Student: What is the starting design, and how does it sit on its target?

Tutor: It is an antibody Fv paired with an Ig-like domain of human Fc receptor-like protein 3, and it has no reliably predicted placement. All structures and outcomes here are computed rather than measured, with each mutation's effect inferred from a model of the interface.

Student: I'll number residues sequentially along each chain.

The target: PVLTFRAPRAHTVVGDLLELHCESLRGSPPILYRFYHEDVTLGNSSAPSGGGASFNLSLTAEHSGNYSCDADNGLGAQHSHGVSLRVT

The starting design: VH: QVQLKQSGAELMKPGASVKISCKATGYTITKHFVEWVKQRPGHGLEWIGEINPLFGIVNYNEKFKGKATLTADTSSNTAYMQLSSLTSEDSAVYYCARLARRKDEGVSGDVMEFWGQGTSVTVSS VL: DIQLTQSPASLSASVGETVTITCRASGNINKRLAWYQQKQGKSPQLLVYNANSLEDGVPSRFSGSGSGTQYSLKINSLQPEDFGNYYCQHGYTLPLTFGGGTKLELK

The two are predicted to dock like this:
Amino acid sequence: PVLTFRAPRAHTVVGDLLELHCESLRGSPPILYRFYHEDVTLGNSSAPSGGGASFNLSLTAEHSGNYSCDADNGLGAQHSHGVSLRVT
Amino acid sequence: QVQLKQSGAELMKPGASVKISCKATGYTITKHFVEWVKQRPGHGLEWIGEINPLFGIVNYNEKFKGKATLTADTSSNTAYMQLSSLTSEDSAVYYCARLARRKDEGVSGDVMEFWGQGTSVTVSS
Amino acid sequence: DIQLTQSPASLSASVGETVTITCRASGNINKRLAWYQQKQGKSPQLLVYNANSLEDGVPSRFSGSGSGTQYSLKINSLQPEDFGNYYCQHGYTLPLTFGGGTKLELK
């Protein structure tokens, strides 16, 4: 799976609404996505018909750090690379 | 060493509200979800909900929406659960627990790795 | 919601015996299953995570197994300190749910 950030502007600042999007190019639905910050679970979201899933945040400076996700369709979890976020 | 210390036992009247505290020591509460679990005497365990104090994320078991309210105070490193409109059905021991990720090849599960000592709430009939 | 059916509800055994407790899920939980032990008057304590991994400090006589909807906890060579209640819990989707528990009593 690949984790991407979607934001209203090119750099992130305190107060922005950020979309964390995770999508696996493989695997049959239903897919359960889990989102992590510094290896601590943020939450999960399922994709019962496939595709990706998103997790939305309202940012503070404390939200900087590494984000990752995993995708699981019952055949084993696949983990994303970590993606760093800096909030100013 | 990680500890979760809960507030003491409560004897309550029907219709009242009670607020249970869960003070963390040995770690910063913003690093983990705090889970809340109900156990009635002689019965099993029932998940109430969870809070991530860093992000302010709260997830409730639908059964407990409107009954339980989860909050946290990061400056005191303490999570709270308030129970409202108490009835005899709310008489139970309530636990807080720290959620943590356990990674294995092909699976990454979250577990309740440390538990508070429990808070007994008794609602008179 | 995924329901967990735990059996047996109660079990008597002697020291030295091997016992097995089962947990059946109403849907696939992808090995996101934990086992907890709760002794009389105490909080639950984690024994097994991810179906078959032992938490640090748990004696090797405990073992978990299973996949999909069928899971079990096995205790080899039962010791007096193993008396108490055992619960399974899934963490696949919200809400989290627990099995109904198994009371393990010394014969």
């Amino acid at each position: 799976p690949v984790l991407t950030f979607r934001a209203p502007r090119a750099h992130t600042v305190v107060g922005d609404l950020l979309e964390l999007h995770c999508e696996s190019l493989r695997g049959s639905p239903p897919i359960l996505y889990r989102f992590y910050h510094e290896d601590v679970t943020l939450g999960n979201s399922s994709a019962p018909s496939g595709g990706g899933a998103s997790f939305n945040l309202s940012l503070t400076a404390e939200h900087s750090g590494n984000y990752s996700c995993d995708a699981d369709n019952g055949l084993g979890a696949q983990h994303s690379h970590g993606v760093s976020l800096r909030v100013t | 060493q990680v500890q979760l210390k809960q507030s003491g036992a409560e004897l309550m009247k029907p219709g009242a509200s009670v607020k249970i505290s869960c003070k963390a020591t040995g770690y910063t509460i913003t690093k983990h979800f705090v889970e809340w679990v109900k156990q009635r005497p002689g019965h099993g365990l029932e998940w109430i909900g969870e809070i991530n104090p860093l992000f302010g994320i709260v997830n409730y078991n639908e059964k407990f929406k409107g009954k339980a309210t989860l909050t946290a105070d990061t400056s005191s490193n303490t999570a709270y659960m308030q129970l409202s409109s108490l009835t005899s059905e709310d008489s139970a021991v309530y636990y807080c627990a720290r959620l943590a990720r356990r990674k294995d090849e092909g699976v990454s599960g979250d577990v309740m790795e440390f538990w508070g000592q429990g808070t007994s709430v008794t609602v008179s009939s | 919601d995924i329901q967990l059916t735990q059996s047996p509800a109660s079990l008597s055994a002697s020291v030295g015996e091997t016992v097995t407790i089962t947990c059946r899920a109403s849907g696939n939980i992808n090995k996101r299953l934990a086992w907890y032990q709760q002794k009389q008057g105490k909080s639950p304590q984690l024994l097994v995570y991810n179906a078959n991994s032992l938490e640090d400090g748990v004696p090797s006589r405990f073992s978990g197994s299973g996949s999909g909807t069928q899971y079990s906890l096995k205790i080899n060579s039962l010791q007096p300190e193993d008396f108490g209640n055992y619960y399974c819990q899934h963490g696949y989707t919200l809400p989290l749910t627990f099995g109904g528990g198994t009371k393990l009593e010394l014969k």

Is proline in place of heavy Glu105, in CDR-H3, likely to strengthen binding?

Tutor: Yes, likely, and it becomes the working design. Pro105 makes no lasting contact with the target, so the benefit may come from stiffening the loop or removing a charge.

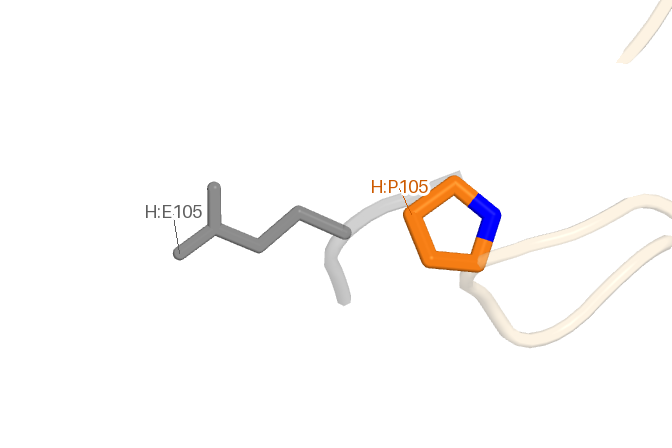
Proline in place of heavy Glu105, with old side chains gray, new ones orange and target residues blue, though none is near enough to appear here. Here and below, any dashes link polar atoms that lie close in one sampled model; only those that persist from model to model count as bonds in the text.

Student: Next, the heavy chain takes leucine in place of Phe33, serine in place of Asn52 and glutamate in place of Gly109. An upgrade?

Tutor: Yes, a predicted upgrade, and all three carry forward. The mutated positions actually touch less, with Leu33 in CDR-H1 only grazing target Val40 and Thr41. But heavy Arg101 gains salt bridges to target Asp39 and Asp70 and lies against Tyr36, which may explain the gain.

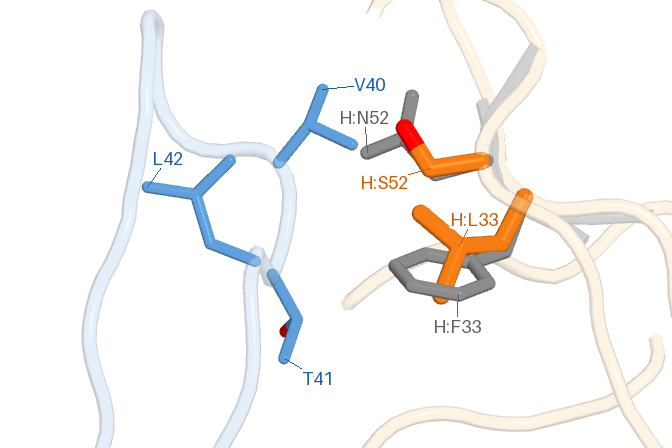
Leucine in place of heavy Phe33 and serine in place of heavy Asn52, near target Val40, Thr41 and Leu42.

Student: How would you rate tryptophan in place of heavy Leu33, with lysine in place of light Tyr92?

Tutor: Negative for affinity, most likely. Trp33 adds contacts with target Thr41 and Leu42, and Lys92 in CDR-L3 keeps the tyrosine's contacts with target Leu32 and Arg34. However, heavy Arg101 loses a hydrogen bond to target His79, and light Asn30 leaves target Gly74. Neither mutation can be blamed alone.

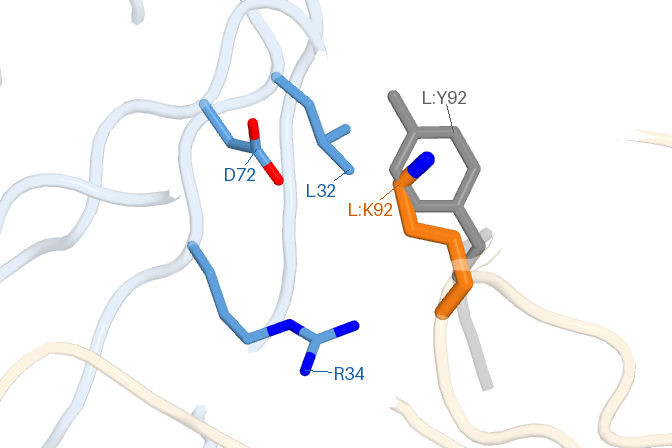
Lysine in place of light Tyr92, beside target Leu32, Arg34 and Asp72.

Student: Do phenylalanine in place of heavy Leu54 and tyrosine in place of heavy Phe55, in CDR-H2, make a better binder?

Tutor: No, a worse one in the prediction. Heavy Phe55 nestles among target His37, Leu42, Leu57, His63 and Tyr67. With the larger pair the pose shifts: Phe54 takes over much of that pocket, Tyr55 moves toward target Leu20 and Phe35, and the salt bridges to target Asp39 disappear.

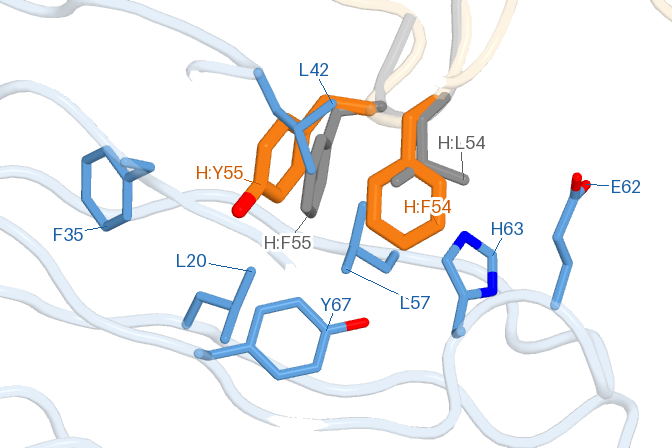
Phenylalanine in place of heavy Leu54 and tyrosine in place of heavy Phe55, with target Leu20, Phe35, Leu42, His63 and Tyr67.

Student: Are valine in place of heavy Ile57 and alanine in place of heavy Ser108 likely to strengthen binding?

Tutor: No, they probably weaken it greatly. Val57 still meets the target's own Phe55. Ala108 gives up the serine's faint contact with target Tyr36 and Asp70, and heavy Arg101 loses target His79. These small changes don't explain so large a drop.

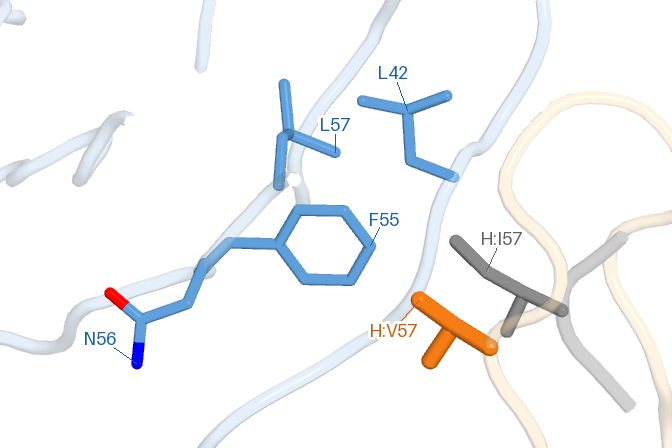
Valine in place of heavy Ile57, near target Leu42, Phe55 and Leu57.

Student: Is it an upgrade to put tryptophan in place of heavy Phe55, aspartate in place of heavy Arg101 and lysine in place of light Arg32?

Tutor: No, a steep predicted downgrade, leaving no trustworthy pose. Aspartate puts a negative charge where arginine pairs with target Asp39 and Asp70, a plausible cause, though the other mutations may contribute.

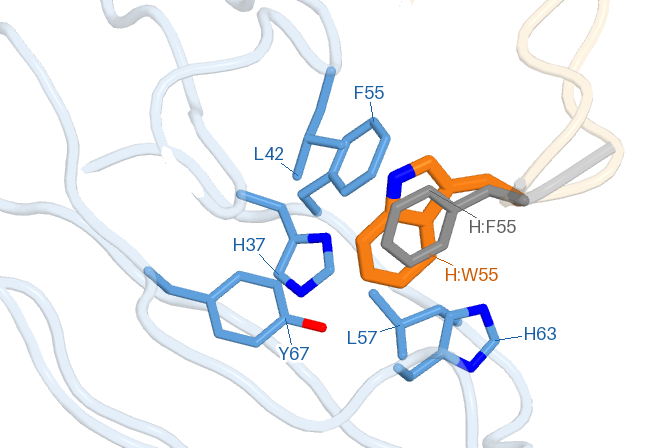
Tryptophan in place of heavy Phe55, with target His37, Leu42, Leu57, His63 and Tyr67.

Student: Rate glutamate in place of heavy Arg101, arginine in place of heavy Lys103 and serine in place of light Thr93.

Tutor: Negative, most likely. Glu101 merely brushes target Asp39 and Val40, Arg103 fails to keep the lysine's salt bridge to Asp39, and Ser93 leaves target Leu32. This acidic patch seems to need a positive partner.

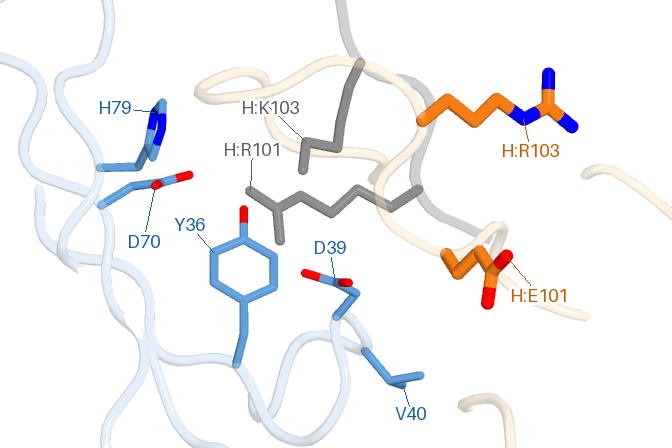
Glutamate in place of heavy Arg101 and arginine in place of heavy Lys103, near target Tyr36, Asp39 and Asp70.

Student: Does leucine in place of both heavy Phe55 and heavy Ile57 make a better binder?

Tutor: No, the model expects a far worse one. Leu55 retains target His37, Leu42 and His63 but misses Leu57 and Tyr67. Although heavy Leu57 picks up target Leu57, the pocket may be poorly filled without the ring.

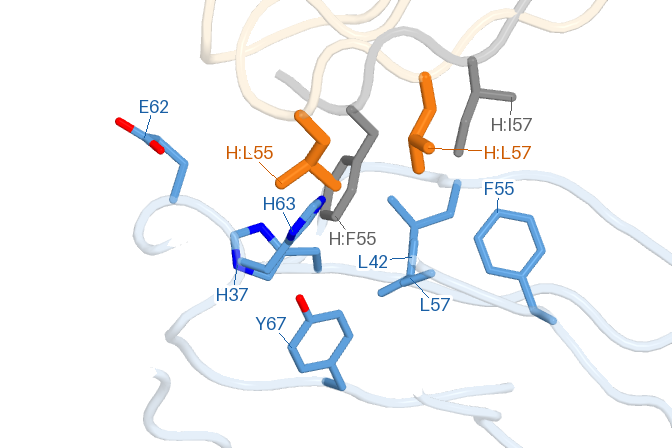
Leucine in place of heavy Phe55 and Ile57, with target His37, Leu42, Phe55, Leu57, His63 and Tyr67.

Student: Are arginine in place of heavy Lys103 and tyrosine in place of light Arg32 likely to strengthen binding?

Tutor: Yes, likely, and both join the working design. Arg103 preserves the salt bridge to target Asp39. Light Arg32, in CDR-L1, pairs with target Asp72 but sits near the similarly charged Arg34. Tyrosine instead rests against Arg34 and hydrogen-bonds to it. Relieving that repulsion may help, although this step doesn't separate the mutations.

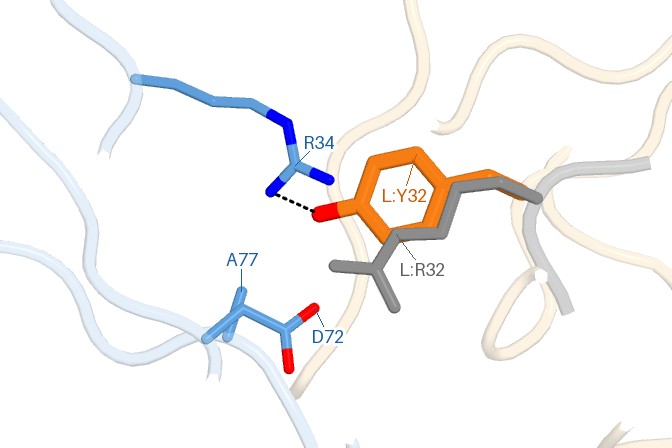
Tyrosine in place of light Arg32, beside target Arg34, Asp72 and Ala77.

Student: Is serine in place of heavy Phe55, with tyrosine in place of heavy Gly106, an upgrade?

Tutor: No, a severe predicted downgrade, and the placement becomes uncertain. Serine is probably too small and polar for the pocket, while tyrosine could disturb the backbone hydrogen bond between Gly106 and target Ala77.

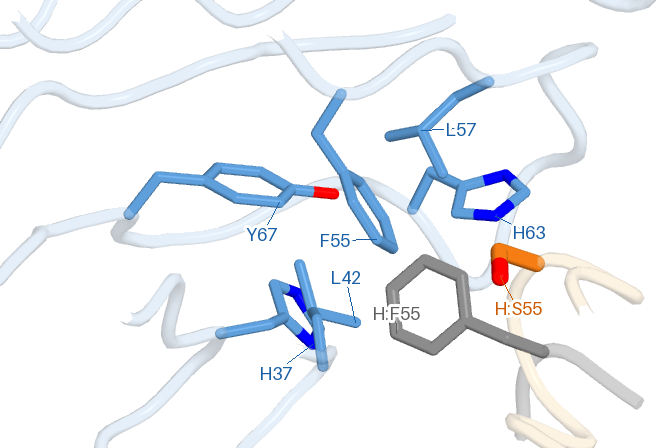
Serine in place of heavy Phe55, with target His37, Leu42, Leu57, His63 and Tyr67.

Student: Rate asparagine in place of heavy Ser52, with isoleucine in place of heavy Val58.

Tutor: Positive, most likely, so both are kept. The restored asparagine now hydrogen-bonds to the backbone of target Thr41, which the shorter serine doesn't do. Position 58 has no stable target contact either way.

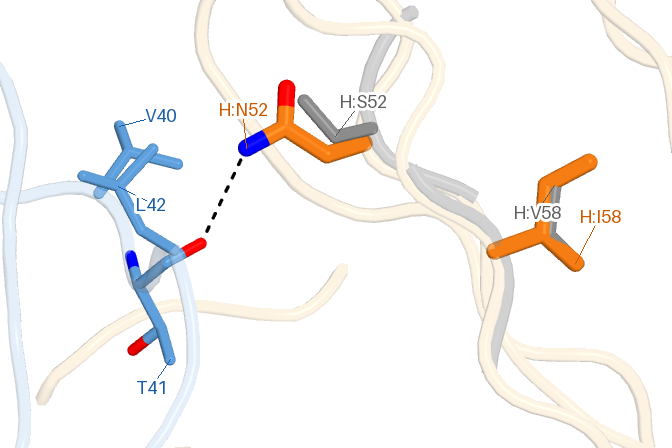
Asparagine in place of heavy Ser52 and isoleucine in place of heavy Val58, with target Val40, Thr41 and Leu42.

Student: Do glycine in place of heavy Asn52 and tryptophan in place of heavy Phe55 make a better binder?

Tutor: No, a much worse one, by prediction. Glycine forfeits the bond to target Thr41. Tryptophan, despite its size, misses target Leu57 and Tyr67, suggesting that the pocket selects for shape.

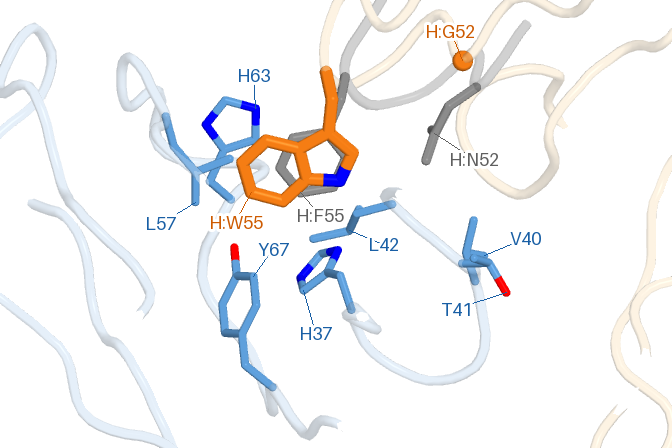
Glycine in place of heavy Asn52 and tryptophan in place of heavy Phe55, with target Thr41, Leu42, Leu57 and Tyr67.

Student: In the heavy chain, are alanine in place of Asn52, serine in place of Gly106 and alanine in place of Ser108 likely to strengthen binding?

Tutor: No, they probably weaken it sharply. The hydrogen bonds to target Thr41 and Ala77 vanish, and heavy Arg101 abandons target Tyr36 and Asp39, hinting that CDR-H3 has rearranged.

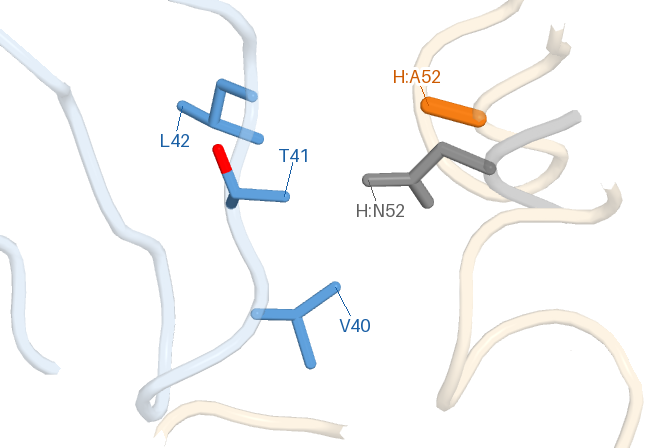
Alanine in place of heavy Asn52, near target Val40, Thr41 and Leu42.

Student: Is aspartate in place of heavy Leu54 an upgrade?

Tutor: No, a predicted downgrade. The backbone bond to target His63 survives, but the new negative charge sits near target Glu62 and presumably repels it. Farther away, light Asn30, Tyr32 and Tyr92 lose hydrogen bonds.

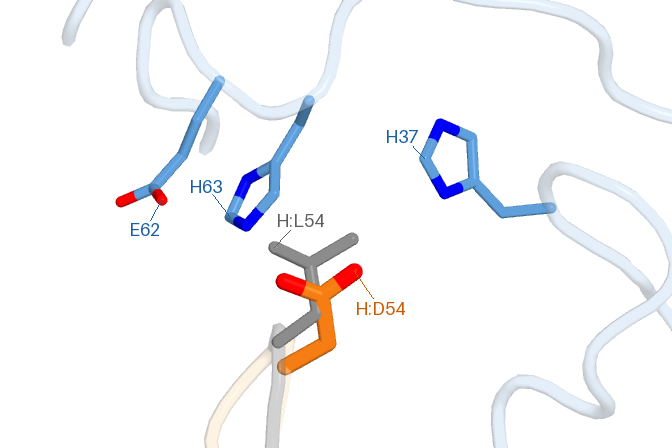
Aspartate in place of heavy Leu54, beside target His37, Glu62 and His63.

Student: Rate valine in place of heavy Leu33, with aspartate in place of heavy Gly106.

Tutor: Null, most likely, so the working design stays. Valine loosens the contact with target Thr41, while Asp106 keeps the backbone bond to target Ala77. Glycine is apparently not essential there.

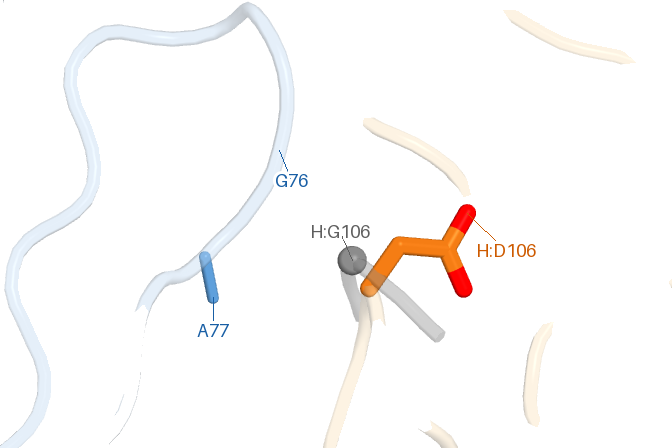
Aspartate in place of heavy Gly106, beside target Gly76 and Ala77.

Student: Does valine in place of heavy Leu33, with serine in place of heavy Ala100, make a better binder?

Tutor: No, it's predicted to be about the same, and isn't kept. Valine again only skims target Val40 and Thr41, and position 100 holds no contact with either side chain.

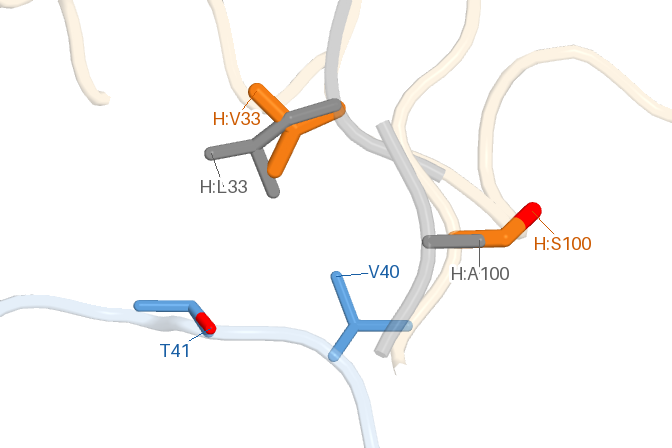
Valine in place of heavy Leu33 and serine in place of heavy Ala100, with target Val40 and Thr41.

Student: Is alanine in place of heavy Asn52, by itself, likely to strengthen binding?

Tutor: No, it probably weakens it. The bond to target Thr41 goes, and heavy Phe55 slips off target Tyr67. This isolates the asparagine's value and suggests it also helps seat the ring.

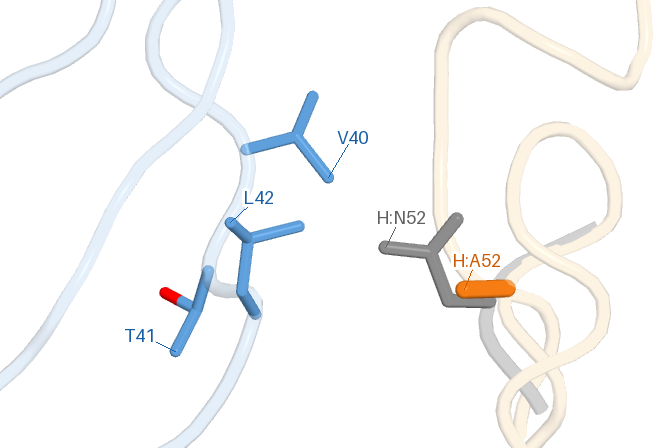
Alanine alone in place of heavy Asn52, near target Val40, Thr41 and Leu42.

Student: Which design comes out best overall?

Tutor: The one carrying heavy Leu33, Ile58, Arg103, Pro105 and Glu109 and light Tyr32, with heavy Asn52 restored. Its predicted binding is far better than the start's, and its interface is modelled confidently.

The final design: VH: QVQLKQSGAELMKPGASVKISCKATGYTITKHLVEWVKQRPGHGLEWIGEINPLFGIINYNEKFKGKATLTADTSSNTAYMQLSSLTSEDSAVYYCARLARRRDPGVSEDVMEFWGQGTSVTVSS VL: DIQLTQSPASLSASVGETVTITCRASGNINKYLAWYQQKQGKSPQLLVYNANSLEDGVPSRFSGSGSGTQYSLKINSLQPEDFGNYYCQHGYTLPLTFGGGTKLELK

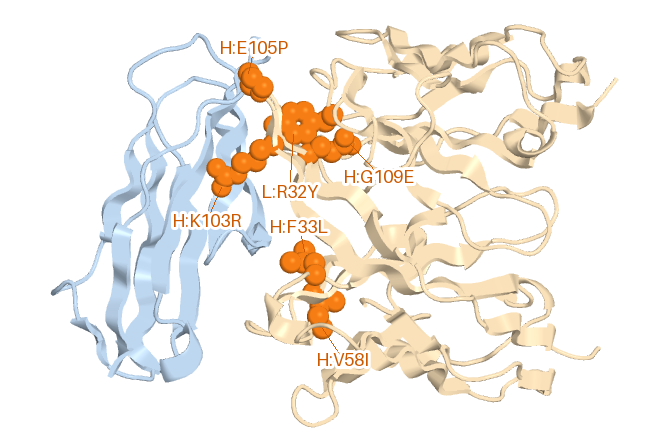
The whole final complex, with the target pale blue, the binder pale orange and side chains that differ from the start as orange spheres.

Student: So what does this target want from a binder?

Tutor: The predictions favor phenylalanine at heavy 55, filling the pocket of target His37, Leu42, Leu57, His63 and Tyr67, with isoleucine at heavy 57 against target Phe55 and asparagine at heavy 52 bonding to target Thr41. They favor positive side chains at heavy 101 and 103 for target Asp39 and Asp70, a backbone bond from heavy 106 to target Ala77, and tyrosines at light 32 and 92 around target Arg34. Heavy 33 accepts leucine or valine.

They disfavor acidic residues at heavy 54 or 101 and alanine at heavy 52. Every replacement of heavy Phe55 also fares worse, though always alongside other mutations.